Researcher: The target is a DUF1491 domain-containing protein from Alphaproteobacteria: MEDILKSELIIKSVTRIAQREGVPIFILKKGDFDSGIILIKIDLLNGKGRLLRRNLSYSLDKDMSFVEFIKLHDSTELVYSDLNKLVENEVRIDPDIWVVEIEDKKGRNFFEYT

The starting nanobody, numbered sequentially along the chain: QVQLQESGGGLVQAGGSLRLSCAASGTLFNILAMGWYRQAPGKERELVASIASNGGTIYADSVKGRFTISRDNAKNTVYLQMNSLKPEDTAVYYCAVKKLSVTVPGLSDIYWGQGTQVTVSS

Predicted structure:
């Protein structure tokens, strides 16, 4: 198995990248510092947002770990009330999950570069 | 509960300036950001400017270089200095406060002022 970065370190790295772009990031809920899944809420700053889950997956064919992002809704974007319901459900299912909010009008997933 | 009191709106000629103020009171723990949104008739509410608790600022592209957001932490007041106003800036301006939810883990809550009209005549 390949070594993986701790979730807290990933979030710190992404925070620095977003800050250089002038994009605020907030930690709304801390998760397990080592291996917590990262729930990414993207606030489009217009009453709507997107929700992604960052998973670490394993490929048996290549014998290596890889990162995948799962969009947690079918629509392109959600009004805040629906988005909040999805976040509540994810936290209930996995209390060790991180919830990180990116405030970006362009809707960018800054975690893609990790 | 957060209460927001806005002031400073009004009628101004194009090229002029206005300064909006918003004083926050009530339960002021865990503020993540304060800022201003605006809504023109027939349009969606849009962010104008925000200032995060760490001092980071966001501006809409349409106002960069003309508007400046600032914050007085001792007074829990946010200001929007609006210079070089254009008729396109005409809207109701809403103060907003984003807080970390203390009751539901992983959520943030947003509180709105009643809005103040800014009208820029040509």
């Amino acid at each position: 198995m390949e070594d993986i970065l701790k979730s807290e370190l990933i979030i710190k790295s992404v925070t620095r990248i977003a800050q250089r772009e002038g994009v605020p990031i907030f930690i709304l809920k801390k998760g397990d510092f080592d291996s917590g899944i990262i729930l990414i809420k993207i606030d489009l700053l217009n009453g709507k947002g997107r929700l992604l889950r960052r998973n670490l997956s394993y490929s048996l064919d290549k014998d290596m770990s890889f990162v995948e992002f799962i969009k947690l809704h079918d629509s392109t974007e959600l009004v805040y009330s629906d988005l909040n319901k999805l976040v509540e459900n994810e936290v209930r299912i996995d209390p060790d999950i991180w919830v990180v909010e990116i405030e970006d009008k362009k809707g960018r997933n800054f975690f893609e570069y990790t | 509960q957060v209460q927001l009191q806005e002031s400073g709106g009004g009628l101004v000629q194009a090229g002029g300036s206005l300064r909006l103020s918003c004083a926050a009171s009530g339960t002021l723990f865990n503020i993540l950001a304060m800022g201003w949104y605006r809504q023109a008739p027939g349009k969606e509410r849009e962010l104008v400017a925000s200032i995060a608790s760490n001092g980071g600022t966001i501006y809409a592209d349409s106002v960069k270089g003309r508007f400046t957001i600032s914050r007085d932490n001792a007074k829990n007041t946010v200001y929007l200095q609006m210079n070089s106003l254009k008729p396109e800036d005409t809207a109701v301006y809403y103060c907003a406060v984003k807080k970390l939810s203390v009751t539901v883990p992983g959520l943030s809550d947003i509180y709105w002022g009643q809005g103040t009209q800014v009208t820029v005549s040509s």

Modeller: Structures and outcomes here come from predictions of the interface, not from measurements.

Researcher: The first step mutates the binder's isoleucine 58 to tyrosine in CDR2 and, in CDR3, leucine 100 to arginine, proline 105 to arginine and leucine 107 to valine. What happens?

Modeller: In that order, the original residues touch the target's Pro24 and Leu45; Leu28; Lys29; and Asn84, Val87 and Glu88. Predicted affinity falls sharply, so the start remains the parent, the design we build on. No reliable pose emerges. Four contact points change together, so none can be singled out.

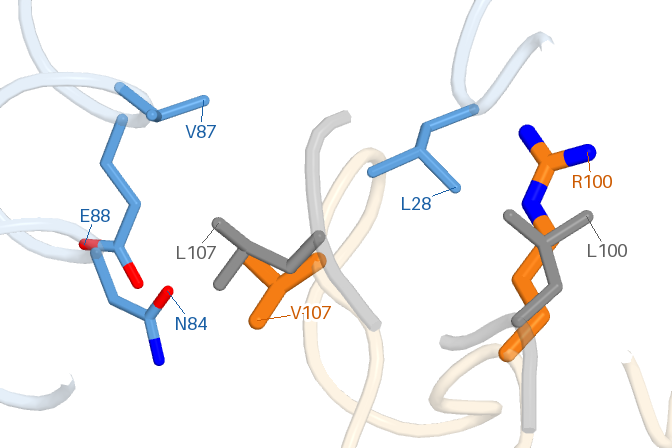
Leucine 100 to arginine and leucine 107 to valine, overlaid on the parent's pose near target Leu28 and Val87, with old side chains gray, new ones orange and target residues blue. Dashes in these pictures mark polar contacts in a single prediction; a bond that most other predictions lack is treated as absent in the text.

Researcher: What about glycine 106 to glutamine with serine 108 to aspartate, both in CDR3?

Modeller: Gly106 grazes the target's Leu28, Lys29, Val87 and Val99, while Ser108 rests on Leu28 and hydrogen-bonds to Glu101. The calculation disfavors the pair. The pose shifts, and Gln106 meets target Lys29 and Val91 as binder Pro105 leaves Lys29. Asp108 forms a salt bridge with target Lys41 but sits near Glu101, where repulsion may offset the gain.

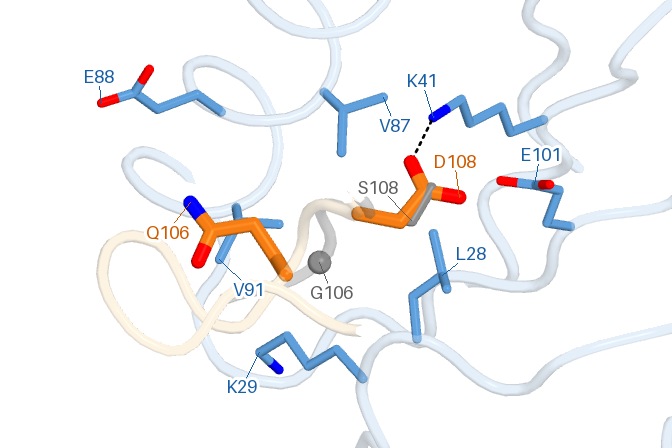
Serine 108 to aspartate and glycine 106 to glutamine, with target Lys29, Lys41, Val91 and Glu101.

Researcher: And valine 104 to glycine with glycine 106 to aspartate?

Modeller: Val104, also in CDR3, leans on the target's Glu88, and Gly106 skims the patch around Val87. Computed binding drops steeply, with no trustworthy pose. Removing a packing side chain could hurt, as could placing a charge beside nonpolar residues.

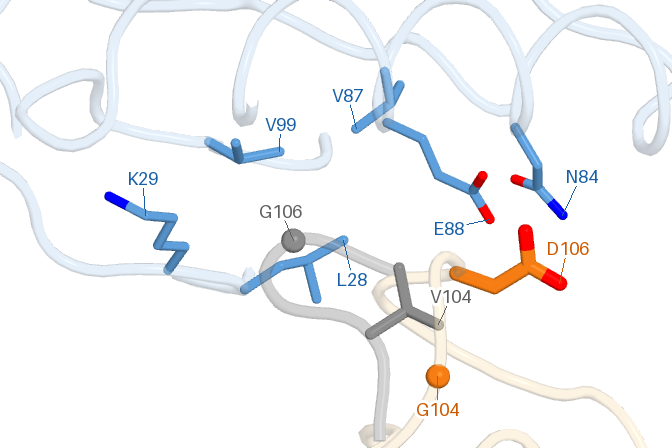
Glycine 106 to aspartate and valine 104 to glycine, overlaid on the parent's pose near target Val87 and Glu88.

Researcher: Next is alanine 33 to proline, in CDR1, with leucine 100 to isoleucine.

Modeller: Ala33 brushes the target's Phe26, and Leu100 lies against its Leu28. This variant is far inferior by the score and has no dependable pose. Proline restricts the backbone and isoleucine branches close to it, so either might distort a loop.

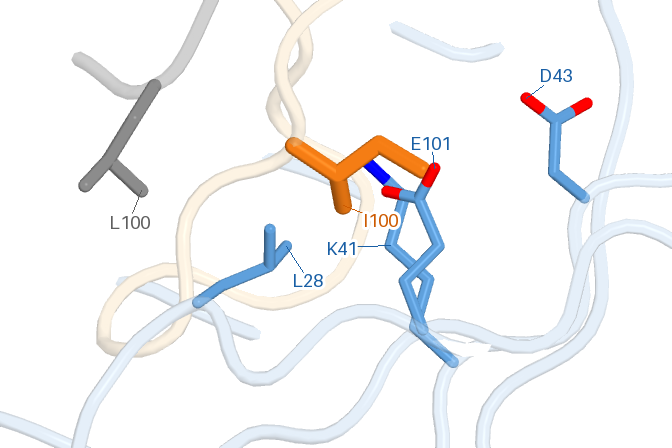
Leucine 100 to isoleucine, overlaid on the parent's pose near target Leu28 and Glu101.

Researcher: What does glycine 56 to isoleucine do?

Modeller: Gly56, in CDR2, has no consistent contact with the target. Predicted affinity rises, and this becomes the parent. Ile56 only grazes target Gln19, but the pose shifts. The binder's Ala33 settles on Phe26, its Tyr37 hydrogen-bonds to Glu103, and its Leu47 moves from Leu45 to Pro24. Binder Lys98 loses its salt bridge to Asp43, and Pro105 loosens from Lys29. The benefit may lie in this reseating, since the new side chain touches so little.

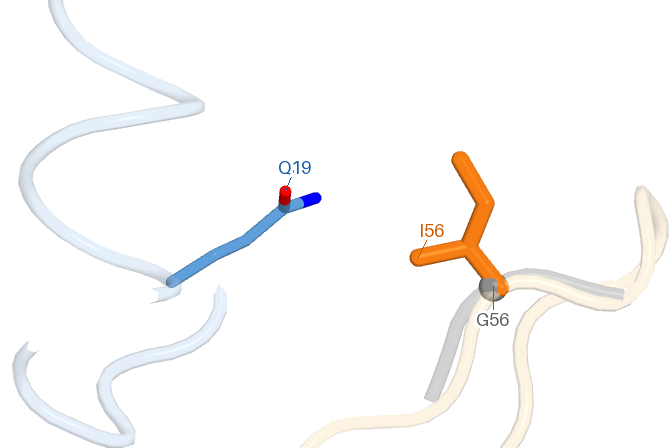
Glycine 56 to isoleucine beside target Gln19, with the old binder overlaid on the new pose.

Researcher: How about glycine 106 to tryptophan, alone?

Modeller: Gly106 still lightly touches the target's Leu28, Lys29, Val87 and Val99. The mutation is expected to reduce affinity. Trp106 lies against target Lys29 and Val91, so added contact does not guarantee improvement. The loop may need glycine's small size or backbone freedom here.

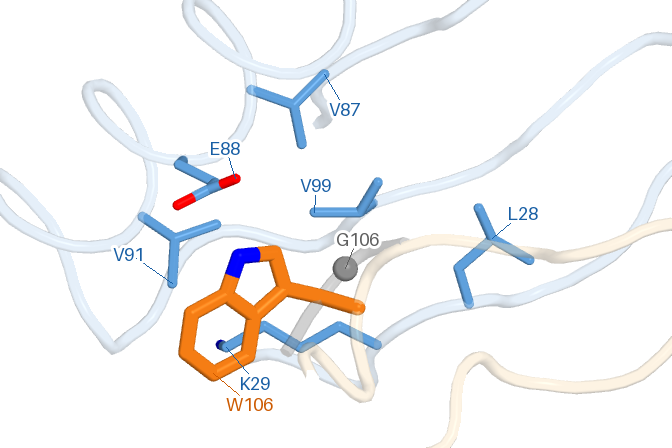
Glycine 106 to tryptophan, with target Lys29, Val87 and Val91.

Researcher: Now take leucine 32 to valine, isoleucine 58 to tryptophan, leucine 100 to isoleucine and serine 108 to alanine.

Modeller: Leu32, in CDR1, covers the target's Phe26, and Ile58 now sits against Gln19, Gly22 and Pro24. Leu100 and Ser108 share target Leu28, with the serine also bonded to Glu101. The calculation strongly disfavors the set and gives no reliable pose. Altered packing and the missing hydroxyl are both possible causes.

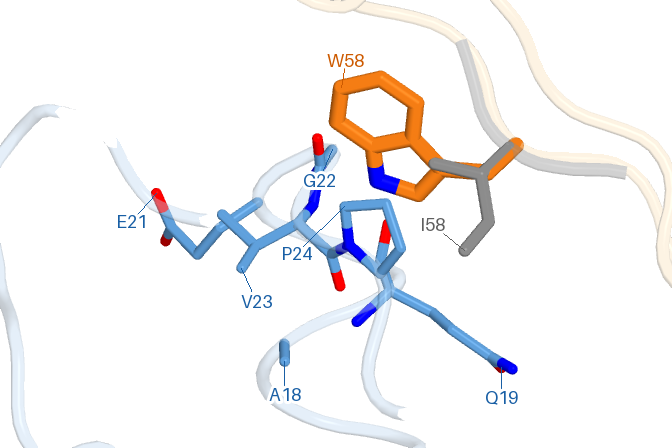
Isoleucine 58 to tryptophan, overlaid on the parent's pose near target Gln19, Gly22 and Pro24.

Researcher: What about proline 105 to asparagine with leucine 107 to isoleucine?

Modeller: Pro105 just reaches the target's Lys29 and Val91, while Leu107 rests on its helix at Asn84 and Val87. Predicted affinity holds about level, so the parent stays. Asn105 lies against Lys29, and Ile107 keeps both helix contacts and adds Glu88. Binder Lys64 loses a hydrogen bond to the backbone of target Arg20. Isoleucine seems to serve much as leucine does here.

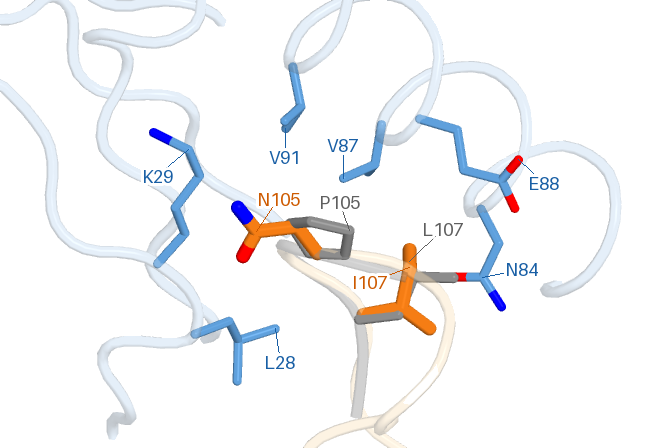
Leucine 107 to isoleucine and proline 105 to asparagine, with target Lys29, Asn84, Val87 and Glu88.

Researcher: And isoleucine 58 to methionine with glycine 106 to methionine?

Modeller: Ile58 contacts the target's Gln19, Gly22 and Pro24, and Gly106 skims the Val87 patch. Computed binding goes far down, leaving no credible pose. Methionine keeps position 58 nonpolar but changes its shape, and it adds bulk at 106. Either could be responsible.

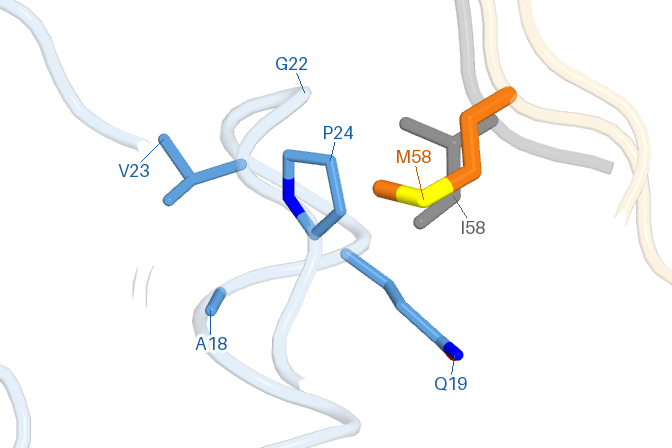
Isoleucine 58 to methionine, with target Gln19, Gly22 and Pro24.

Researcher: What does proline 105 to glutamate do by itself?

Modeller: Pro105 has only slight contact with the target's Lys29 and Val91. The score is essentially unchanged, and the mutation is not kept. Glu105 rests against Lys29 without a salt bridge, despite their opposite charges, and binder Lys64 again loses its bond to target Arg20. The proline ring appears dispensable.

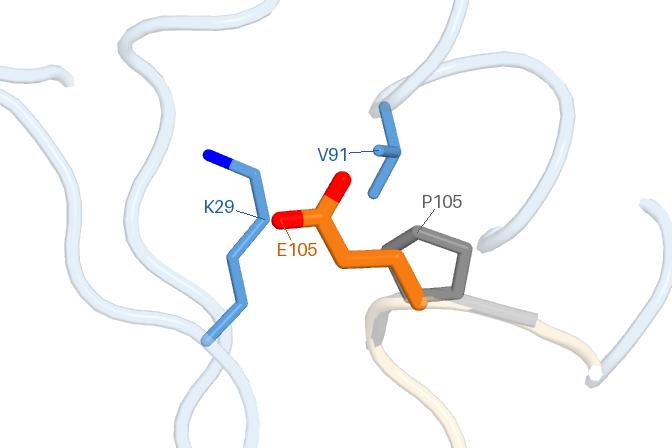
Proline 105 to glutamate, with target Lys29 and Val91.

Researcher: Then leucine 100 to serine with leucine 107 to isoleucine?

Modeller: Leu100 touches the target's Leu28, and Leu107 its Asn84 and Val87. Computed binding hardly moves, so the parent stands. Ser100 makes no lasting contact, while Ile107 adds target Glu88 and binder Pro105 settles on Lys29. Either Leu100 contributes little or those gains cover its loss.

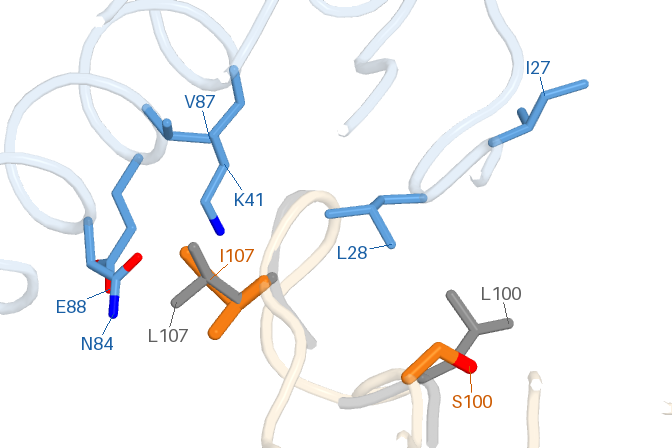
Leucine 107 to isoleucine and leucine 100 to serine, with target Leu28, Asn84, Val87 and Glu88.

Researcher: Consider phenylalanine 29 to serine, isoleucine 58 to tyrosine, valine 104 to proline and serine 108 to proline.

Modeller: Phe29, in CDR1, has no steady partner. Ile58 lies by the target's Pro24, Val104 on Glu88, and Ser108 by Leu28 and Glu101. The combination is expected to reduce affinity greatly, and its pose is uncertain. Two prolines could bend CDR3 out of place, though the ring at 58 is also suspect.

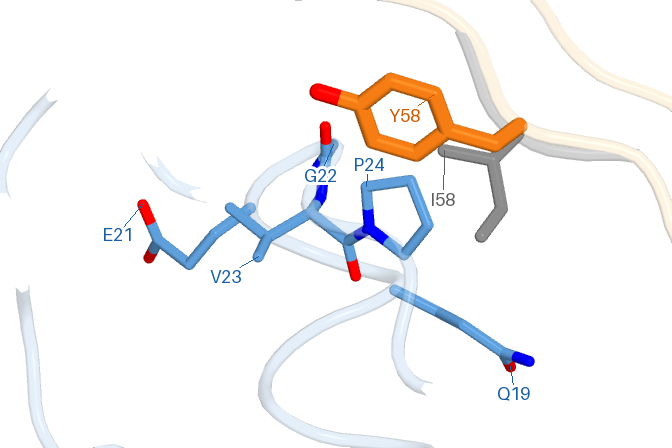
Isoleucine 58 to tyrosine, overlaid on the parent's pose near target Gln19, Gly22 and Pro24.

Researcher: What about isoleucine 58 to phenylalanine with glycine 106 to serine?

Modeller: Ile58 fits against the target's Gln19, Gly22 and Pro24, and Gly106 grazes the Val87 patch. Predicted affinity plunges, with no dependable pose. Tyrosine, tryptophan, methionine and phenylalanine at 58 all accompany large losses, suggesting that isoleucine's shape matters, but none appears alone. Even a small serine at 106 could contribute.

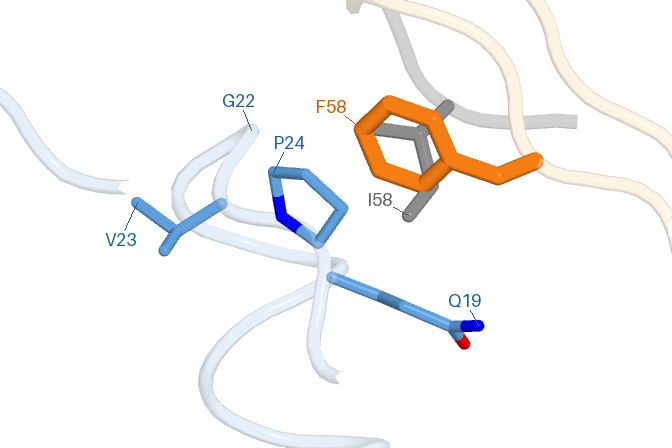
Isoleucine 58 to phenylalanine, with target Gln19, Gly22 and Pro24.

Researcher: And phenylalanine 29 to serine with serine 108 to threonine?

Modeller: Phe29 makes no regular target contact, while Ser108 touches the target's Leu28 and hydrogen-bonds to Glu101. The calculation favors this pair, making it the parent. Ser29 stays out of contact, and Thr108 keeps Leu28 but drops the hydrogen bond. The pose shifts: binder Ala52 meets Pro24 and Phe26, and Leu47 returns from Pro24 to Leu45. Binder Ala33 loosens from Phe26, and Tyr37 loses Glu103. The mutated residues' own contacts do not explain the gain.

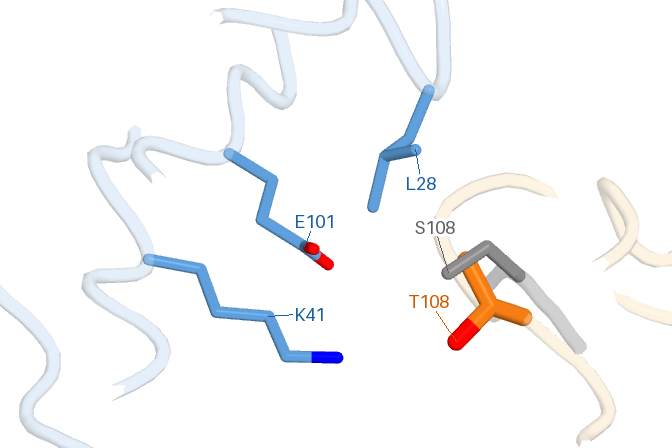
Serine 108 to threonine, with target Leu28, Lys41 and Glu101.

Researcher: How does alanine 33 to serine fare?

Modeller: Ala33 only brushes the target's Phe26. Predicted affinity stays about the same, and the parent is retained. Ser33 does hydrogen-bond to target Glu103, but that may merely repay the cost of taking polar groups out of water.

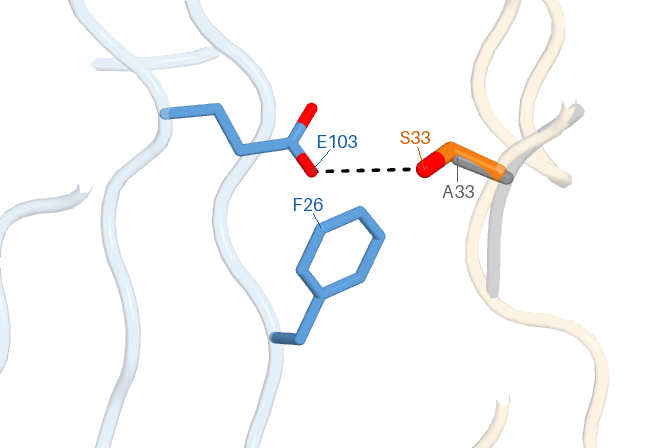
Alanine 33 to serine, with target Phe26 and Glu103.

Researcher: Now alanine 33 to serine joins three CDR3 mutations: threonine 103 to leucine, threonine 108 to serine and isoleucine 110 to tyrosine.

Modeller: Ala33 grazes the target's Phe26, binder Thr103 has no stable contact, Thr108 rests on Leu28, and Ile110 on Tyr80. Computed binding goes up, and all four are kept. Ser33 bonds to target Glu103, and the restored Ser108 to Lys41 and Glu101, while Leu103 still has no partner. Tyr110 keeps Tyr80 and adds a hydrogen bond to target Asp43. Elsewhere, binder Leu47 and Lys98 gain packing against Lys105 and Glu101 respectively, and Leu107 leaves Glu88. Hydroxyls meeting charged target residues plausibly help together, but no single mutation can take the credit.

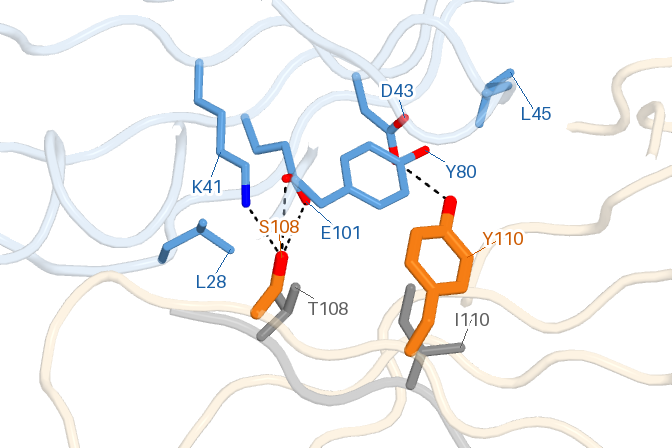
Threonine 108 to serine and isoleucine 110 to tyrosine, with target Lys41, Asp43, Tyr80 and Glu101.

Researcher: Which design is best overall?

Modeller: That one, which is far superior to the start by the score and has a confidently predicted interface. It carries Ser29, Ser33, Ile56, Leu103 and Tyr110: QVQLQESGGGLVQAGGSLRLSCAASGTLSNILSMGWYRQAPGKERELVASIASNGITIYADSVKGRFTISRDNAKNTVYLQMNSLKPEDTAVYYCAVKKLSVLVPGLSDYYWGQGTQVTVSS

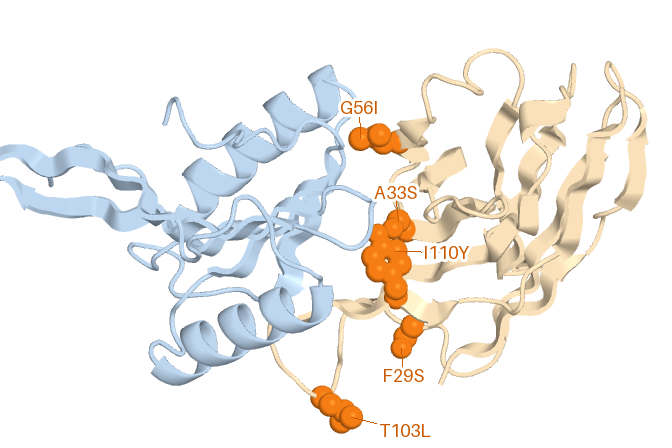
The final complex, target pale blue and binder pale orange, with side chains that differ from the start as orange spheres.

Researcher: So what does this target want from a binder?

Modeller: The predictions favor nonpolar packing around a charged patch. The binder's Leu32, Ala52, Ile56 and Ile58 cover the target's stretch from Gln19 to Phe26, with Ile56 now well seated, and framework Leu47 meets Leu45. On the target's helix, binder Val104 meets Glu88, and leucine or isoleucine at 107 suits Asn84 and Val87.

The target's acidic Asp43, Glu101 and Glu103 pair with a positive charge, binder Lys98, and with hydroxyls at binder positions 33, 108 and 110. Target Lys105 forms a salt bridge with binder Asp61 and a hydrogen bond with the backbone of Tyr59.

Binder position 105 tolerates asparagine or glutamate, and 100 accepts serine alongside Ile107. The predictions favor keeping Gly106 and, on less direct evidence, Ile58. More tentatively, they argue against new prolines in the contacting loops and an acidic side chain beside target Glu101.